# Fitting a nanobody to a prolyl 4-hydroxylase domain protein

The target is a prolyl 4-hydroxylase alpha subunit domain-containing protein from Mucorales fungi, and the sequence here may cover just one domain. The site combines short strands with neighboring loops and helices, offering exposed backbone, nonpolar side chains and charged groups.

Target sequence: MPSTTSFDLFGDLSQEEQKDLDKRRHHLNKEVGEKISSLSSDPNQRTMAENRLVFSRARSKEMDKPGLHYQLLSQSECQHVLDTCRLETEWTTDRHSAFATTDIPIRNHDQLAFLEKLIKDRLFDELANHYGFNPTDLEFRDIFLVKYSANGQKGLRLHTDGCLFSLTLLISHEHDFQGGGTYYGSIDKVIHLKQGDAAYHAARVMHSGIDITQGERYILVGFVDTVDTIAKDKRANKQMLRN

Starting nanobody, 126 residues: EVQLVESGGGLVQPGGSLRLSCAASGRTDDIKVMAWYRQAPGKGRELVAGINEFDFALYADSVKGRFTISRDNAKNTLYLQMNSLRPEDTAVYYCAAGRRGGFSESRLSESNMDYWGQGTLVTVSS

The predicted pose of the binder on its target:
Amino acid sequence: MPSTTSFDLFGDLSQEEQKDLDKRRHHLNKEVGEKISSLSSDPNQRTMAENRLVFSRARSKEMDKPGLHYQLLSQSECQHVLDTCRLETEWTTDRHSAFATTDIPIRNHDQLAFLEKLIKDRLFDELANHYGFNPTDLEFRDIFLVKYSANGQKGLRLHTDGCLFSLTLLISHEHDFQGGGTYYGSIDKVIHLKQGDAAYHAARVMHSGIDITQGERYILVGFVDTVDTIAKDKRANKQMLRN
Amino acid sequence: EVQLVESGGGLVQPGGSLRLSCAASGRTDDIKVMAWYRQAPGKGRELVAGINEFDFALYADSVKGRFTISRDNAKNTLYLQMNSLRPEDTAVYYCAAGRRGGFSESRLSESNMDYWGQGTLVTVSS
Repeated sequence: MPSTTSFDLFGDLSQEEQKDLDKRRHHLNKEVGEKISSLSSDPNQRTMAENRLVFSRARSKEMDKPGLHYQLLSQSECQHVLDTCRLETEWTTDRHSAFATTDIPIRNHDQLAFLEKLIKDRLFDELANHYGFNPTDLEFRDIFLVKYSANGQKGLRLHTDGCLFSLTLLISHEHDFQGGGTYYGSIDKVIHLKQGDAAYHAARVMHSGIDITQGERYILVGFVDTVDTIAKDKRANKQMLRN
Repeated sequence: EVQLVESGGGLVQPGGSLRLSCAASGRTDDIKVMAWYRQAPGKGRELVAGINEFDFALYADSVKGRFTISRDNAKNTLYLQMNSLRPEDTAVYYCAAGRRGGFSESRLSESNMDYWGQGTLVTVSS
């Protein structure tokens, strides 16, 4: 990461220092390539860390296209969530500091917590097969509801997510709002889901929530990562809060 | 309440081409995915290609680069352009349509297909 804070940061690298950095980068890339070549082609024969490594090095336009899952939730399931959302008063904007959303977590919500297991049961085999993981490698880092409103937060600017895969599931009926949709940079298009349909994508894909112009749009968002990475990040966060 | 009728099958020499069509009628407004499956004699039915309402297409590895799926929404018609045909492409080809389930690069489950055509025979032989 180049820093622009002092005049010496980029101008002070000697030719010898630059050569040494280039050697280290080349050596690291070679080691990773050799490790990947030695691994089984079957994700079920690899550890979750190895599966993450293989996925992170794979560069494929096809893998960066969003996947679709139609009727991940039924219309009646979406209506239950929507009724709960309309009664909810605990919406906040401080849970995701880099790209703030108006949201609530579902994990400890009496009316909504069941959705986490339901969605895992319906989707995680598909995610694992598509991206080259064992289903038991994967877990939700976070799963939450987002509210967009023509009178409040209307959308979300272009960004990437801090996880492996992201899920967006439309809870609102499509006639409850105007505008919206999700732009995906990998396909240079906006996708407009219908109620209960979901799109998922590699978290490295640039995407944005297009502004609604009328009404309210509720979506369910899931951030998925490997179990070991989630556990590691929990320990790091806990240590910072203690200090 | 959706009816699917395939056409365009026939006998063709190796290296040749065929275009299959599938006309959809009835209550088609709920259809999210359409697909071609095929079944060779003595084998299970397998996915050939699928397309969703956003025109994202996916293909079995065995047909990538040779087959192209497309549709014409105005006519409610699904197409499969088959080029560089091989004897192993010989099969009954089925049109299918679904309202739910996953659509991603690696998977389009047969069990998610709600409607099926009767099939059209493609024979690739000298």

Numbering is sequential along each chain, not by an antibody scheme. All structures and binding effects here are computed rather than measured, so they may be mistaken.

At the start, all three of the nanobody's binding loops touch the target. CDR1 meets the target's Tyr70 and Asp197, while CDR2 covers Leu68, Tyr70, Ile187 and Ile191. CDR3 runs along Leu68 to Gln71 and reaches Glu62, His130 and Tyr200. Each step makes one substitution in the parent, meaning the best design so far.

## The loops facing the target's Leu68 to Gln71

Problem: What does G101S do in the binder's CDR3?

Solution: It scores below the parent. Gly101 forms a backbone hydrogen bond with the backbone of the target's Tyr70, whereas the serine variant has no reliable pose. Glycine lacks a side chain, which may be what lets the chains approach so closely.

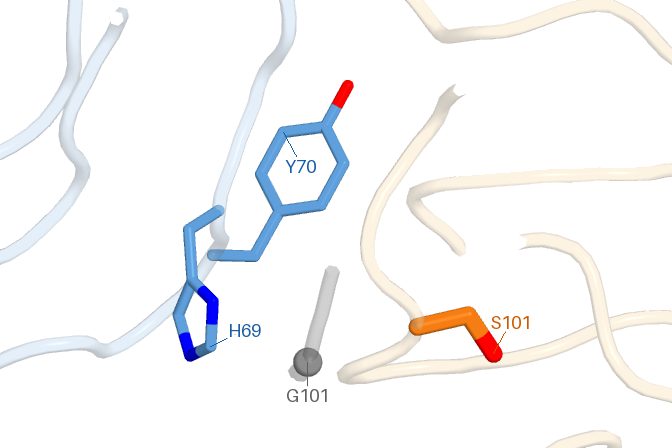
G101S beside the target's His69 and Tyr70, with the old side chain in gray, the new one in orange and target residues in blue. Throughout, dashed lines are the polar contacts of just the one model drawn; the description keeps to bonds found in a majority of the models.

Problem: How does R100L, next door in CDR3, fare?

Solution: Predicted binding is reduced. Arg100 rests against the target's Gln71, and with leucine the complex becomes uncertain. A long side chain with a polar tip plausibly suits glutamine better than a short, branched hydrocarbon does.

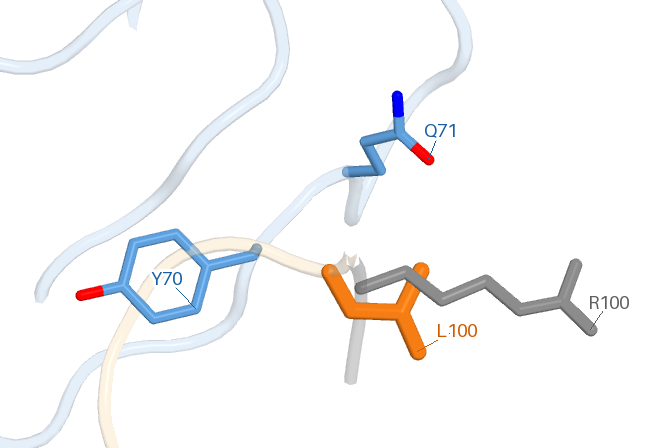
R100L with the target's Tyr70 and Gln71.

Problem: What happens with F56T in CDR2?

Solution: The variant underperforms in silico. Phe56 lies on a nonpolar patch formed by the target's Leu68, Ile187 and Ile191. Threonine yields no dependable placement, probably because it is too small and polar to cover that surface.

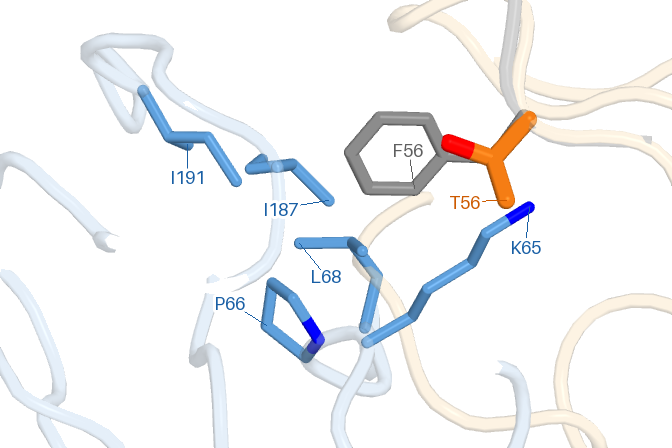
F56T near the target's Pro66, Leu68, Ile187 and Ile191.

Problem: What is the effect of E53L, also in CDR2?

Solution: Predicted affinity is lower, and the starting design remains the parent. Glu53 touches the target's Tyr70 and sits near Asp197, another negative charge. Leucine would remove that repulsion, yet its variant cannot be placed with confidence. This polar neighborhood may be a poor home for a hydrocarbon.

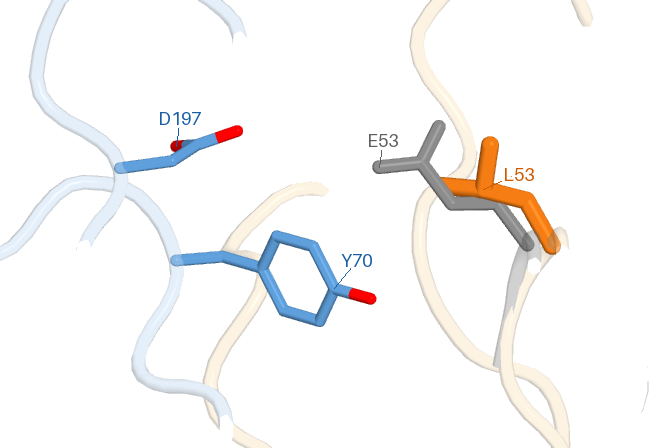
E53L with the target's Tyr70 and Asp197.

## The middle of CDR3 and the flank of CDR2

Problem: How does the design respond to S104N in CDR3?

Solution: Predicted binding is greatly improved, and this variant becomes the parent. Ser104 leans on the target's His130 and hydrogen-bonds to Tyr200. Asn104 keeps those contacts and adds a hydrogen bond to His130. Its amide reaches farther than a serine hydroxyl and has separate donor and acceptor groups, which likely helps it bridge these partners. Elsewhere, the binder's Glu53 gains a hydrogen bond to the target's Tyr70.

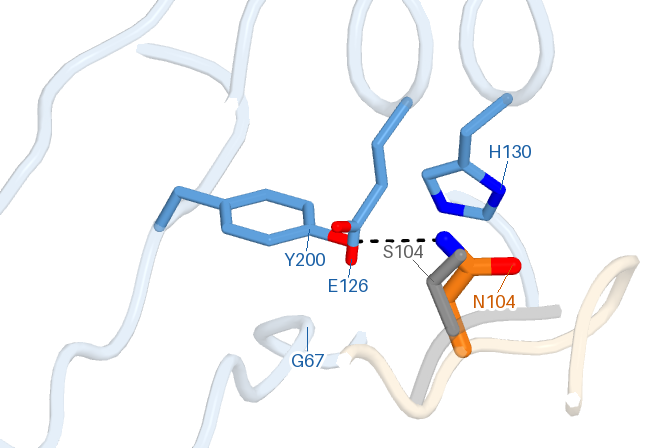
S104N among the target's Gly67, Glu126, His130 and Tyr200.

Problem: With Asn104 in the binder, what does G101S do?

Solution: It scores far below the new parent. Gly101's backbone link to the target's Tyr70 again gives way to an uncertain pose, so the change farther along CDR3 does not appear to make serine acceptable here.

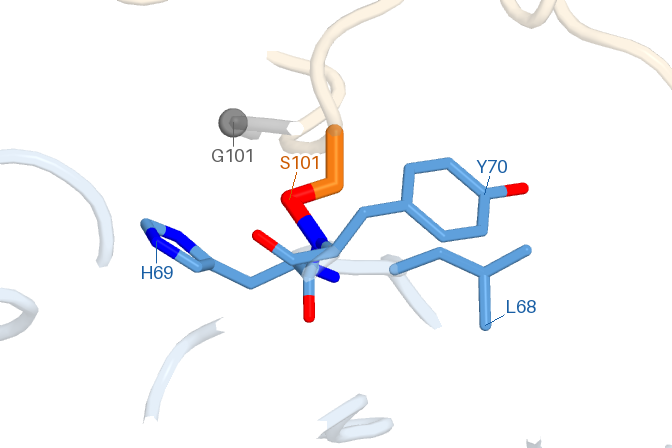
G101S alongside the target's Leu68, His69 and Tyr70.

Problem: How does F56Y fare in CDR2?

Solution: It is predicted to diminish binding. Tyr56 still contacts the target's Ile187 and Ile191 but loses Leu68. The binder's Phe54 picks up the target's His192, while Glu53 loses its hydrogen bond to the target's Tyr70. The added hydroxyl may shift the ring on a patch better suited to plain phenylalanine.

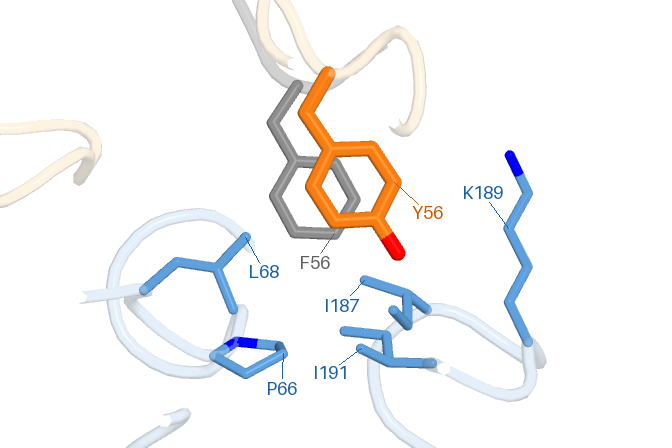
F56Y with the target's Leu68, Ile187, Lys189 and Ile191.

Problem: What follows from A57G, the next position in CDR2?

Solution: Predicted affinity is much lower. Ala57 has no consistent contact with the target, and the glycine variant has no trustworthy pose, so contacts do not explain this result. One possibility is that glycine loosens the loop carrying Phe54 and Phe56.

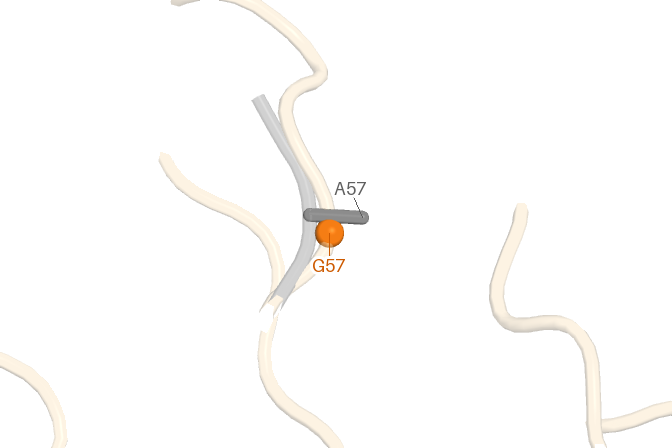
A57G, with no target residue close enough to be drawn.

## CDR3 from position 101 to 105

Problem: What does G101M do in CDR3?

Solution: Predicted binding is sharply reduced. The parent pairs Gly101 with the backbone of the target's Tyr70, but methionine leaves the arrangement unresolved. Its side chain is flexible, yet may still need more room than this spot offers.

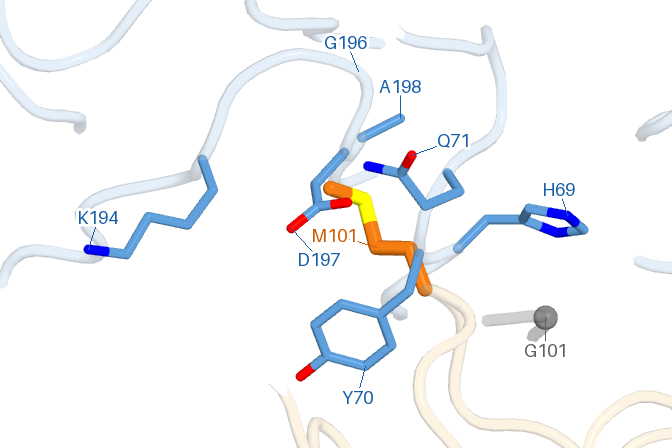
G101M near the target's His69, Tyr70, Gln71, Lys194 and Asp197.

Problem: How does N104H compare with the parent?

Solution: It scores far below. Asn104 hydrogen-bonds to the target's His130 and Tyr200, and no convincing pose emerges with histidine. Histidine can also donate and accept hydrogen bonds, but its bulkier ring probably cannot present those groups where the amide does.

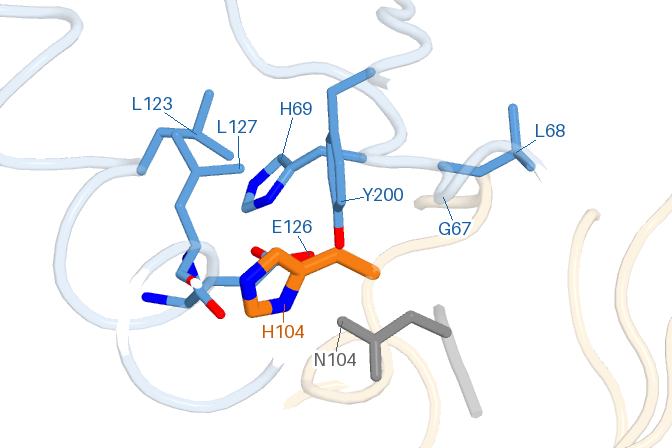
N104H with the target's Gly67, His69, Glu126 and Tyr200.

Problem: What happens with G101W?

Solution: This variant underperforms by a wide margin in silico. Where glycine bonds to the backbone of the target's Tyr70, tryptophan gives no reliable complex. The largest side chain would plausibly force the two backbones apart.

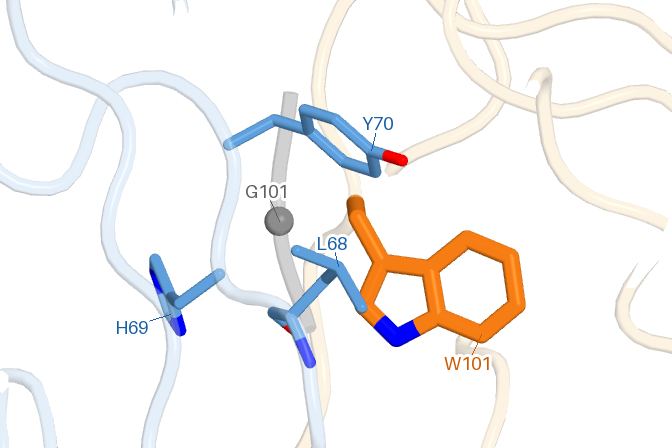
G101W beside the target's Leu68, His69 and Tyr70.

Problem: What is the effect of E105D, farther along CDR3?

Solution: Predicted affinity is far lower. Glu105 lies against the target's Glu62 despite their shared negative charge, and with aspartate the pose is in doubt. The shorter side chain may give up packing and the freedom to turn its charge away, though the contacts do not settle this.

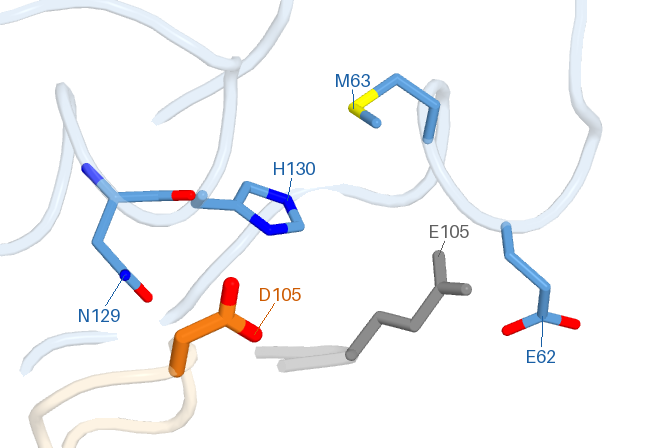
E105D near the target's Glu62, Met63, Asn129 and His130.

Problem: How does the design respond to G101Q?

Solution: It is predicted to diminish binding greatly. Gly101's backbone bond with the target's Tyr70 is replaced by no clear binding mode. Small, large, polar and nonpolar replacements have all lost ground, suggesting a need for glycine's minimal size or its unusual backbone angles.

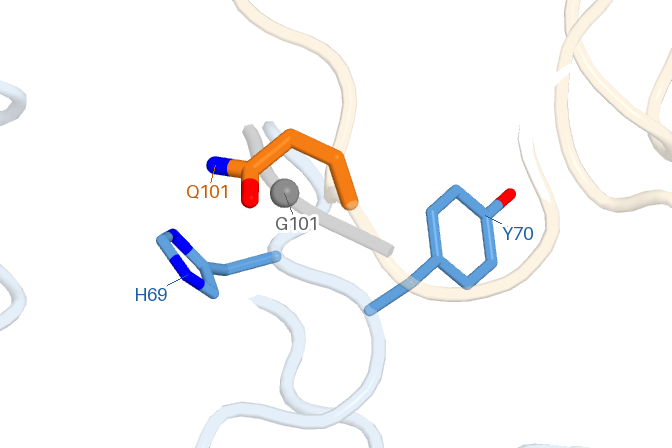
G101Q with the target's His69 and Tyr70.

Problem: What does F103T do in the same loop?

Solution: It scores far below the parent, which still carries only S104N. Phe103 makes a backbone-to-backbone hydrogen bond with the target's Leu68. Threonine could in principle do the same, so that contact does not explain why its pose is uncertain. The aromatic ring may help hold CDR3 in shape.

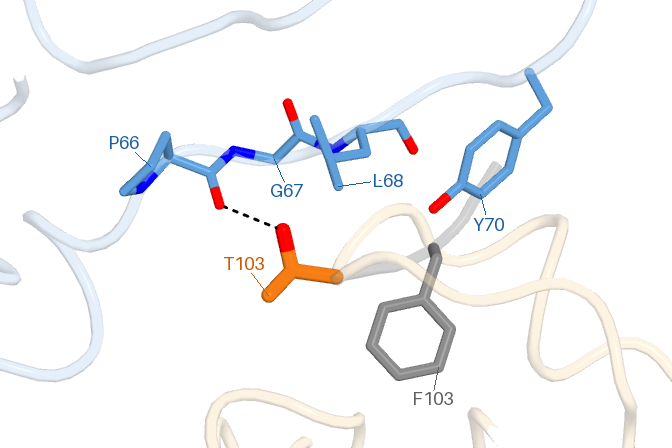
F103T alongside the target's Pro66, Gly67, Leu68 and Tyr70.

## Around the target's Tyr70 and His130

Problem: How does K32R fare in CDR1?

Solution: It is predicted to boost binding greatly and joins S104N in the parent. Lys32 contacts the target's Tyr70 and forms a salt bridge with Asp197. Arg32 preserves both interactions and also rests against the target's Lys194, despite their like charges. Meanwhile, the binder's Glu53 trades its packing and hydrogen bond with Tyr70 for a salt bridge with Lys194, and the binder's Glu105 gains contact with the target's His130. Arginine's broad, flat tip may support a network of alternating charges that offsets the repulsion.

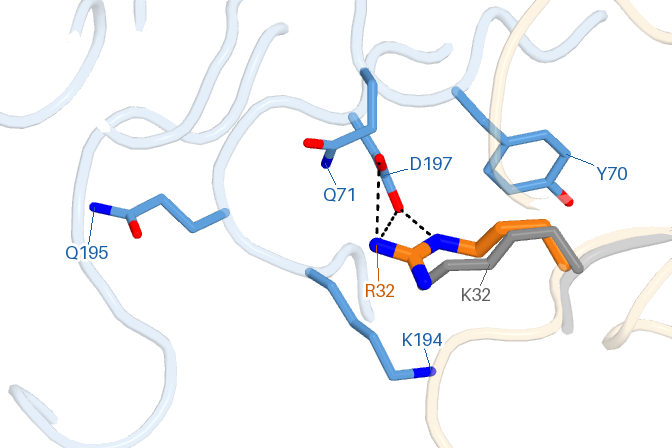
K32R among the target's Tyr70, Gln71, Lys194, Gln195 and Asp197.

Problem: What happens with N52Y in CDR2?

Solution: Predicted binding is much reduced. Asn52 only grazes the target's Leu68 and Tyr70, and the tyrosine variant finds no dependable pose. Light contact need not mean spare room, and the ring may crowd the target or neighboring binder residues.

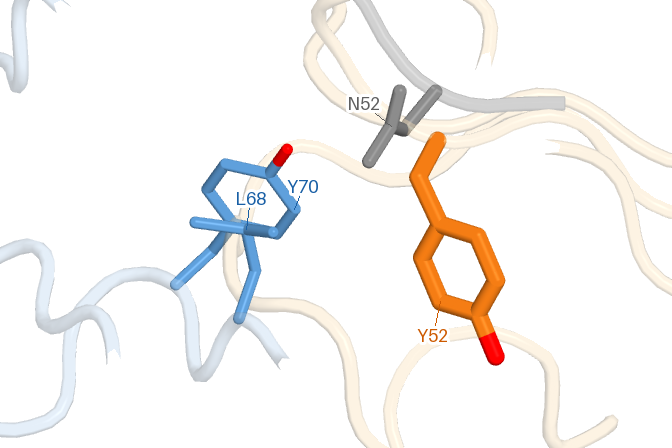
N52Y with the target's Leu68 and Tyr70.

Problem: What is the effect of N104L in CDR3?

Solution: It underperforms heavily in silico. Asn104 hydrogen-bonds to the target's His130 and Tyr200, whereas the leucine variant cannot be positioned reliably. Leucine is similar in size but its side chain cannot form hydrogen bonds, which suggests that filling the space is not enough.

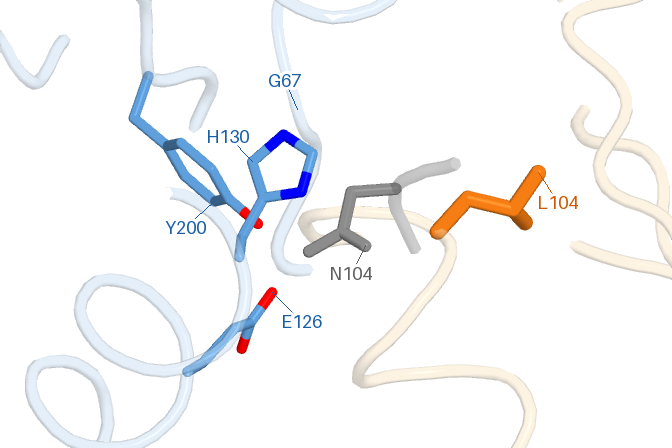
N104L near the target's Gly67, Glu126, His130 and Tyr200.

## The whole interface

The best design overall carries K32R and S104N. It scores far above the starting nanobody, and its interface is modelled with confidence.

Final sequence: EVQLVESGGGLVQPGGSLRLSCAASGRTDDIRVMAWYRQAPGKGRELVAGINEFDFALYADSVKGRFTISRDNAKNTLYLQMNSLRPEDTAVYYCAAGRRGGFNESRLSESNMDYWGQGTLVTVSS

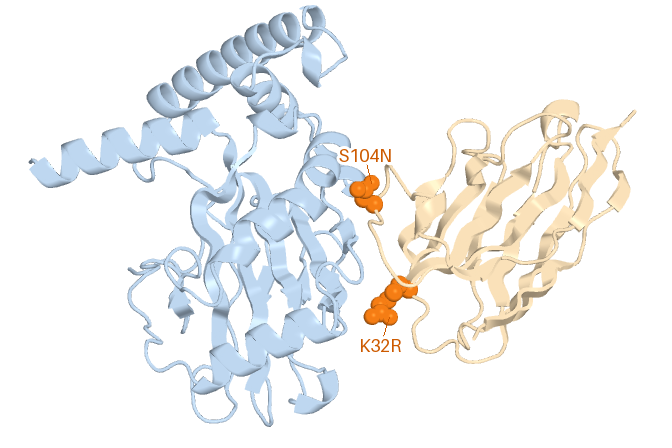
The final complex, with the target in pale blue, the binder in pale orange and the side chains changed by K32R and S104N as orange spheres.

## What this target wants from a binder

The predictions favor a CDR3 that pairs its backbone with the target's Leu68 and Tyr70, using glycine at position 101 and phenylalanine at 103. At 104 they favor asparagine, a compact amide that reaches the target's His130 and Tyr200. Long side chains flank this stretch, with Arg100 on the target's Gln71 and Glu105 on its Glu62 and His130. The binder's Ser106 also hydrogen-bonds to His130, although no step tests it.

In CDR1, they favor arginine at 32, which works with the binder's Glu53 to engage the target's Asp197 and Lys194. In CDR2, they favor a nonpolar ring at 56, which in the final design covers the target's Pro66, Leu68 and Ile187. The binder's Val33 and Phe54 add packing but are also untested.

The predictions argue against adding a side chain at binder position 101, putting histidine or leucine at 104, or using leucine in place of the charged residues at 53 and 100. They also disfavor threonine or tyrosine at 56, a bulky ring at 52, and smaller residues at 57, 103 and 105.